A phenylalanine on one of the target's helices, with leucine, isoleucine and the aromatic rings of nearby strands for company, marked our site. The target was CD94, a natural killer cell antigen, from the turtle group Cryptodira. Every structure and effect here was computed by comparing predicted interfaces, and none was measured.

The target sequence was: CPENWFPHGEKCYHFSTETRSWLESQKACCSSGSRLLLIENKEELVEQDFISPLAHSHWIGLSRDRTDKPWMWGNGTAFSTDHSLTGLQKGYMDGDCAFIIGGDLTSGPCNDAKRYICEQLVL

The starting minibinder was: DNARFMRRFRSKLQMIANFIRTMLEQGVDREETMSAARKSLEKVLERYREHRREMRRRGIPLQ

Predicted structure:
Amino acid sequence: CPENWFPHGEKCYHFSTETRSWLESQKACCSSGSRLLLIENKEELVEQDFISPLAHSHWIGLSRDRTDKPWMWGNGTAFSTDHSLTGLQKGYMDGDCAFIIGGDLTSGPCNDAKRYICEQLVL
Amino acid sequence: DNARFMRRFRSKLQMIANFIRTMLEQGVDREETMSAARKSLEKVLERYREHRREMRRRGIPLQ
Repeated sequence: CPENWFPHGEKCYHFSTETRSWLESQKACCSSGSRLLLIENKEELVEQDFISPLAHSHWIGLSRDRTDKPWMWGNGTAFSTDHSLTGLQKGYMDGDCAFIIGGDLTSGPCNDAKRYICEQLVL
Repeated sequence: DNARFMRRFRSKLQMIANFIRTMLEQGVDREETMSAARKSLEKVLERYREHRREMRRRGIPLQ
């Protein structure tokens, strides 16, 4: 893993200390050869459930084109409520970008400046 | 299997420790950092207890 990135499993994780809009956060992760955090399936959700409590208002790689469109991960996979990731239930917010606060997934305006989490595969 | 679980368990503990060190060095509020780390550790320990119960149920000794 790069310096100050945190290895776990097949990935390296980076928690920013600076704040950026969602789009600028995505670009920042890409500049490091990484991407905003993805949770691809239920096994990964369980294995990585210790990560979300570490996040305090951090952008992740989940967004939607507009309010009535499905949430999509950065790899093109649709978000599924069957994965039991919390926070997007009736707490549906104005804003088309997702972040984690207090271990809960929620949404906010994409132009808000927040810290962000990058991930990188290390296979 | 138990060996794979224990490797990942230790890796999670190391990640939490590295998180604390890095965030404090970068000037993140101490109480905020420790509160986040404690919540994360509670999740890791919960998974460990679940794993331990499953190993006992199957009669598999822990390492």

Both of the binder's helices touched that phenylalanine, Phe50. The first also lay across the target's Phe6, Tyr13 and Phe15, and the second covered its Leu54. Salt bridges reached the target's Glu47, Asp49 and Arg115. Each variant was built on the best design so far, the incumbent, and compared with it.

We began with I16T. All told, this variant was predicted to bind far more weakly. The binder's Ile16 had rested against the target's Phe50, and with threonine there the complex could no longer be modelled reliably. A smaller, polar side chain presumably made a poor cover for that ring.

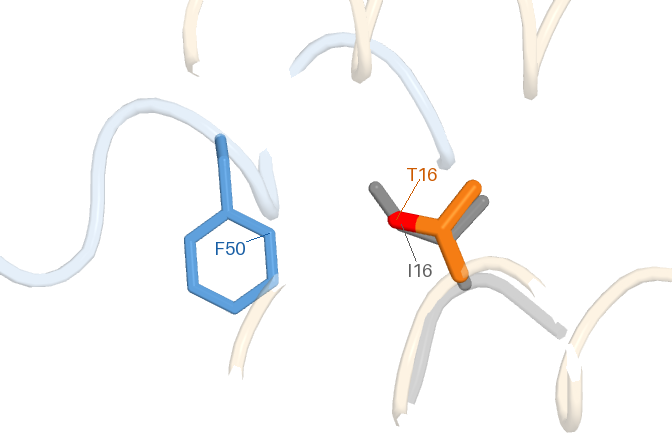
I16T beside the target's Phe50, with the old side chain gray, the new one orange and target residues blue. Throughout, dashed lines are the polar contacts of just the one model drawn; the description keeps to bonds found in a majority of the models.

Within the binder, the combination of K12R, I16T and F19M sharply decreased predicted affinity. Lys12 had touched the target's His8 and Phe50 and paired with Glu47, while the binder's Phe19 had met Phe6, Phe15 and Leu54. No dependable arrangement emerged, but I16T had done that much alone, so we learned little about its companions.

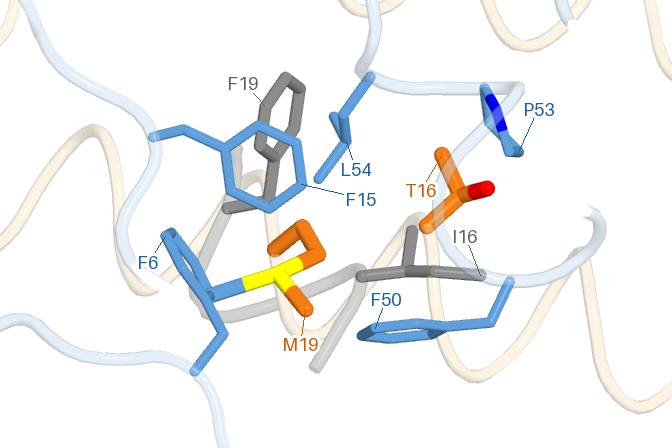
F19M and I16T with the target's Phe6, Phe15, Phe50 and Leu54.

With Q26A and E32K, modelled affinity sank far below the incumbent's. The binder's Gln26 had touched the target's Thr17, and its Glu32 had formed a salt bridge with Arg115. The variant's placement was uncertain. Lysine facing arginine could have turned attraction into repulsion, although trimming the glutamine may also have mattered.

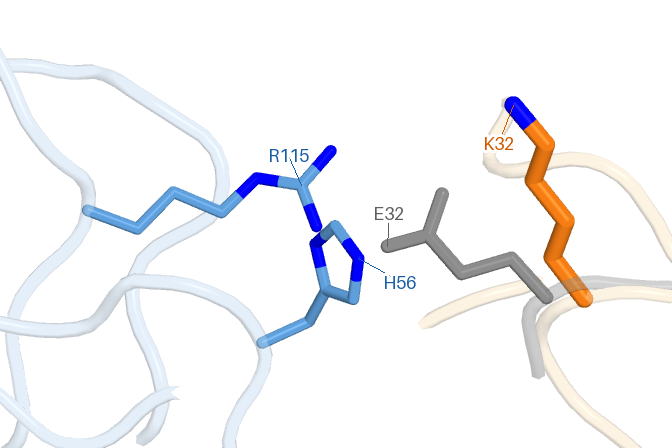
E32K, laid onto the earlier design's pose, near the target's His56 and Arg115.

For I20V with E25R, the computed effect on binding was favorable. Neither binder position had made steady contact, and Val20 still made none. Arg25, however, formed a hydrogen bond with the target's Asn4, and the binder's Met23 now reached Phe6. Arginine's long reach offered a plausible explanation, though the mutations were not separated. Both were carried forward.

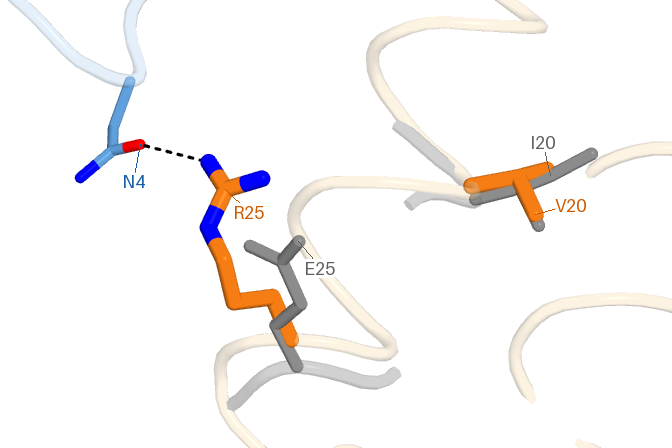
E25R and I20V, shown with the target's Asn4.

Here was the takeaway for N18K: predicted binding held steady. Like the asparagine before it, the binder's Lys18 lay against the target's Phe6, and it added a hydrogen bond to the backbone of Trp5. An exposed hydrogen bond competes with water, which may explain why it bought so little. The incumbent stayed.

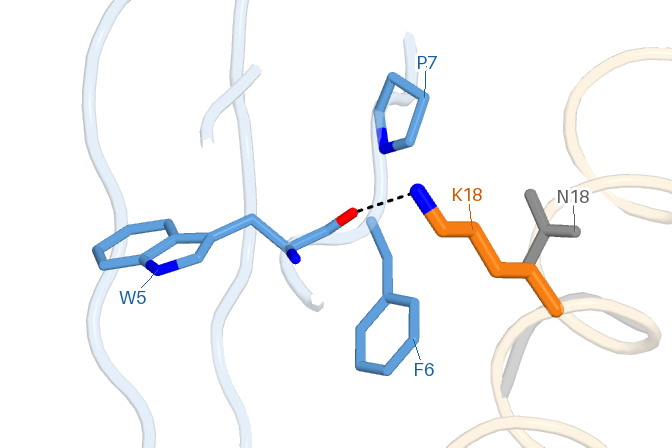
N18K alongside the target's Trp5, Phe6 and Pro7.

T22V made essentially no difference to modelled complex formation. Valine has nearly the shape of threonine, with a methyl for the hydroxyl, and it touched the same target residues, Asn4 and Phe6. The binder's Met15 picked up a contact with His8, but the variant was not kept.

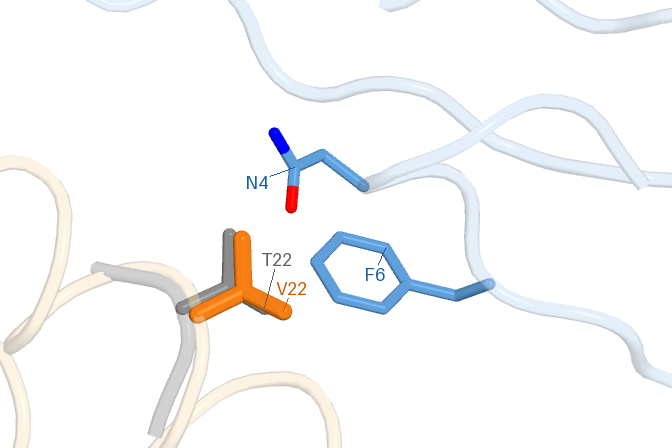
T22V next to the target's Asn4 and Phe6.

Then came N18K, T22V and Y48L together. All told, this variant was expected to bind more strongly. The binder's Lys18 again bonded to the backbone of the target's Trp5, and Val22 kept the contacts with Asn4 and Phe6. Binder position 48 had no steady target contact as tyrosine or leucine, so contacts did not explain why the trio succeeded where two of its members, singly, had been neutral. Small effects may have added up, or leucine may have suited the binder's own fold. All three entered the incumbent.

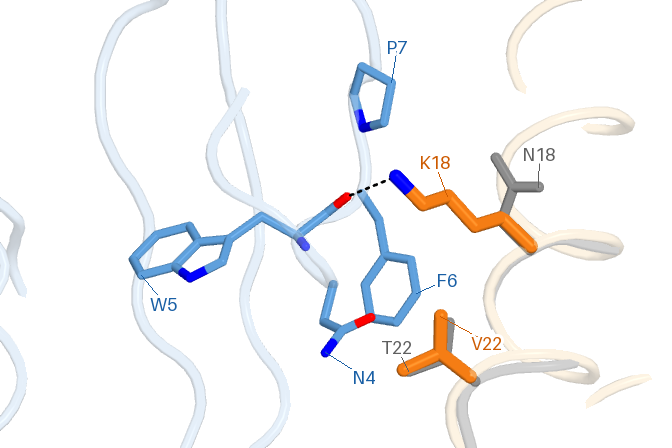
T22V and N18K along the target's Asn4, Trp5, Phe6 and Pro7.

The M15F mutation increased the binder's predicted affinity. Methionine had sat among the target's Phe6, Tyr13, Phe50 and Ile51. The new ring kept those neighbors and also touched the target's His8, Phe15 and Leu54. A broad, rigid side chain apparently filled this aromatic hollow better, even though the binder's Lys12 lost its salt bridge to Glu47. This variant became the incumbent.

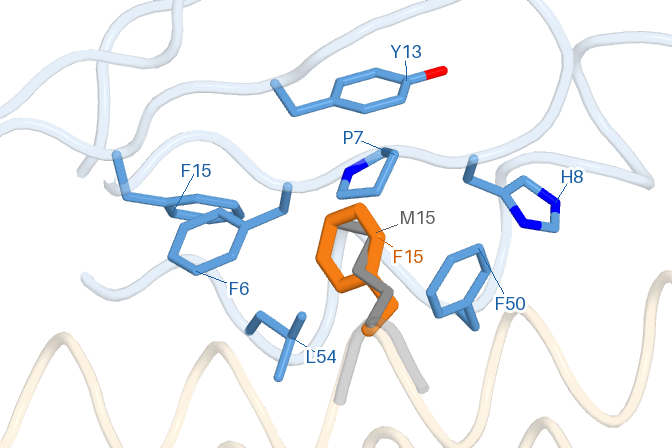
M15F among the target's Phe6, His8, Tyr13, Phe15, Phe50 and Leu54.

The expected affinity of the variant with F15E and R47Y fell far below the incumbent's. The binder gave up both its ring in the hollow and Arg47's salt bridge to the target's Asp49, and no trustworthy complex was found. Burying a carboxylate among nonpolar residues is costly, which made F15E the likelier cause.

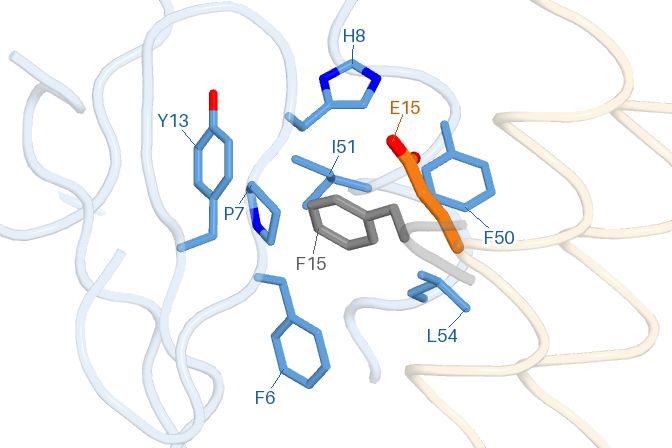
F15E amid the target's Phe6, Tyr13, Phe50, Ile51 and Leu54.

For K12N, F15E and F19L, the predicted effect was strongly unfavorable. Both of the binder's interface phenylalanines were gone, along with the lysine that had lain against the target's His8 and Phe50. The docking was again unreliable, consistent with a hollow that rejects charge, though any of the three could have contributed.

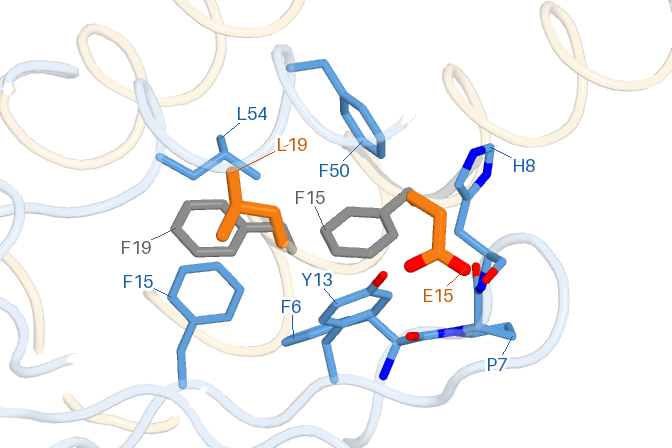
F15E and F19L, laid onto the earlier design's pose, with the target's Phe6, Tyr13, Phe15, Phe50 and Leu54.

With F19L and S40R, computed binding deteriorated badly. The binder's Ser40 had hydrogen-bonded to the backbone of the target's Phe50 while nestling against Leu54, and arginine may have been too large for that spot. Leucine, for its part, offered less surface than the binder's Phe19. Without a credible structure, we could not divide the blame.

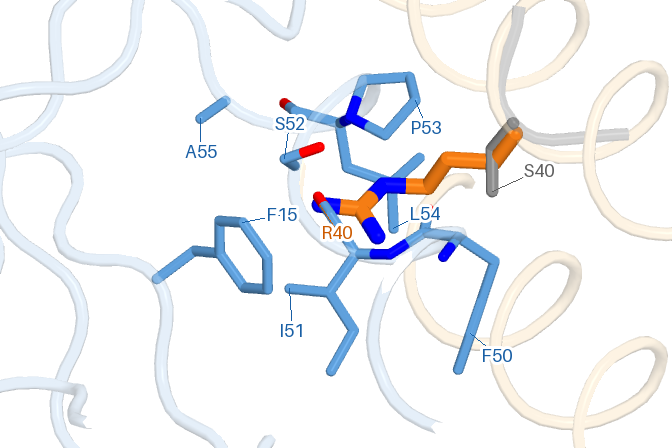
S40R, laid onto the earlier design's pose, by the target's Phe50, Pro53 and Leu54.

F15W with R47F brought a large loss in predicted complex formation. The binder's phenylalanine had fitted between the target's strands and helix, and its arginine had paired with Asp49. The variant found no convincing position. Tryptophan kept the aromatic character but may have overfilled the hollow, and the salt bridge was removed at the same time.

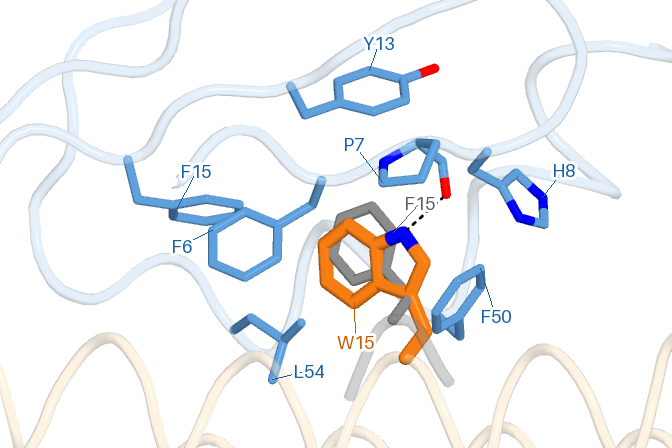
F15W among the target's Phe6, His8, Tyr13, Phe15 and Phe50.

All told, the variant combining R4H, S11R and F19L was modelled as binding far more weakly. The binder's Arg4 had made no steady contact, but Ser11 had hydrogen-bonded to the target's His8, and Phe19 had spanned Phe6, Phe15 and Leu54. The binding mode became uncertain, perhaps because a small polar partner and a broad ring were lost together.

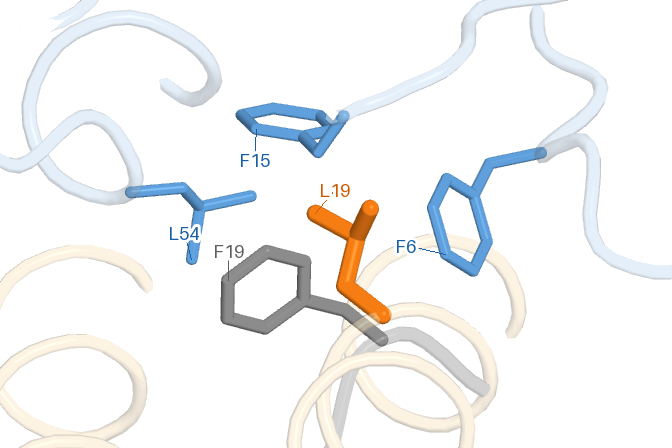
F19L, laid onto the earlier design's pose, with the target's Phe6, Phe15 and Leu54.

F15K and K39R together greatly decreased expected affinity. The binder's Lys39 had only grazed the target's Pro53, and arginine preserved its charge. Suspicion therefore fell on position 15, where a positive charge seemed as unwelcome as a negative one, though there was no reliable complex to inspect.

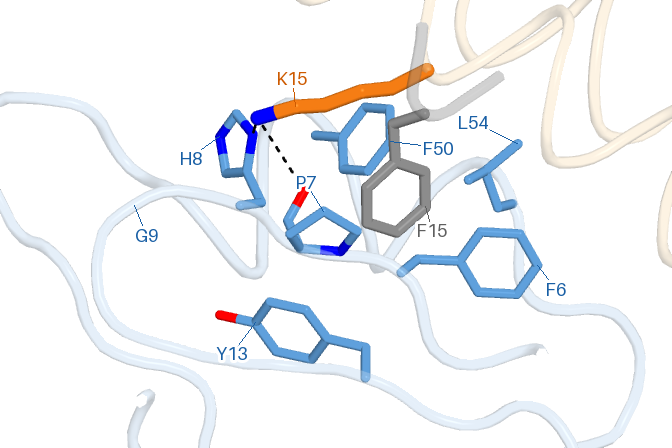
F15K surrounded by the target's Phe6, His8, Tyr13, Phe50 and Leu54.

With A37V and R47F, predicted affinity stayed about level with the incumbent's. Valine, like the binder's Ala37, just brushed the target's Leu54. Phe47 made no steady contact, so the bridge to Asp49 vanished, while the binder's Lys12 regained its bridge to Glu47 and bonded to that residue's backbone. Arg47 thus looked replaceable, which pointed to tryptophan as the trouble in the earlier F15W pair. The incumbent remained.

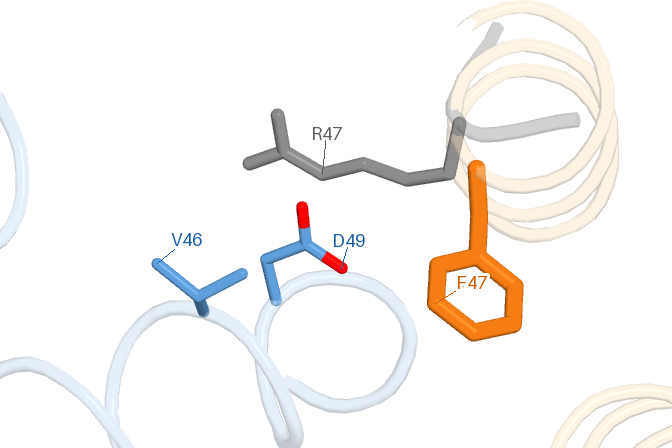
R47F near the target's Val46 and Asp49.

For K12V with F19S, the computed effect was severely unfavorable. Valine lacked the reach of the binder's Lys12 toward the target's His8 and Phe50, and serine could hardly cover Phe6, Phe15 and Leu54 as a ring had. The partners no longer settled into a clear arrangement, plausibly because so much nonpolar contact had gone.

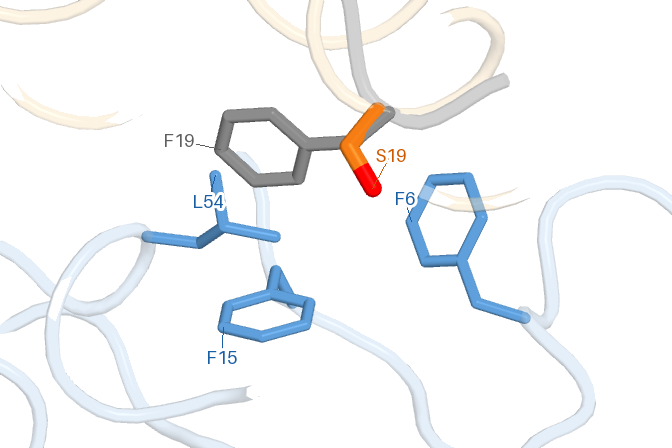
F19S facing the target's Phe6, Phe15 and Leu54.

The best design overall was the M15F variant, which also carried N18K, I20V, T22V, E25R and Y48L. It was predicted to bind far better than the start, through a confidently modelled interface.

Its sequence was: DNARFMRRFRSKLQFIAKFVRVMLRQGVDREETMSAARKSLEKVLERLREHRREMRRRGIPLQ

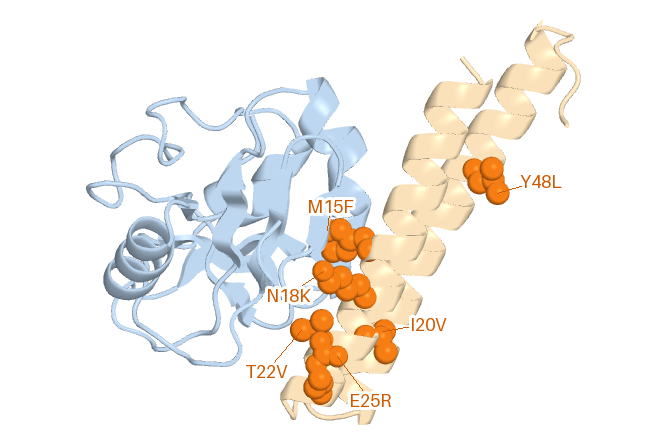
The final complex, with the target pale blue, the binder pale orange and side chains that differ from the start as orange spheres.

So what did this target want? Above all, the predictions favored a nonpolar center on the binder's first helix. Phenylalanine at binder position 15 beat methionine in the hollow lined by the target's Phe6, Tyr13, Phe50 and Ile51, and isoleucine at 16 far outdid threonine against Phe50. Phenylalanine at 19 was worth keeping, since every variant that replaced it fared badly, though always with other mutations present.

Around that center, and on evidence from combined mutations, the predictions favored small hydrogen-bonding serines at binder positions 11 and 40, lysine at 12, and glutamate at 32 facing the target's Arg115. Arg25, Lys18 and Val22 suited the target's edge from Asn4 to Phe6, while the salt bridges from binder positions 12 and 47 each appeared negotiable. The things to avoid were a charge or an oversized ring at 15, a small polar residue at 16 or 19, bulk at 11 or 40, and a positive charge opposite Arg115.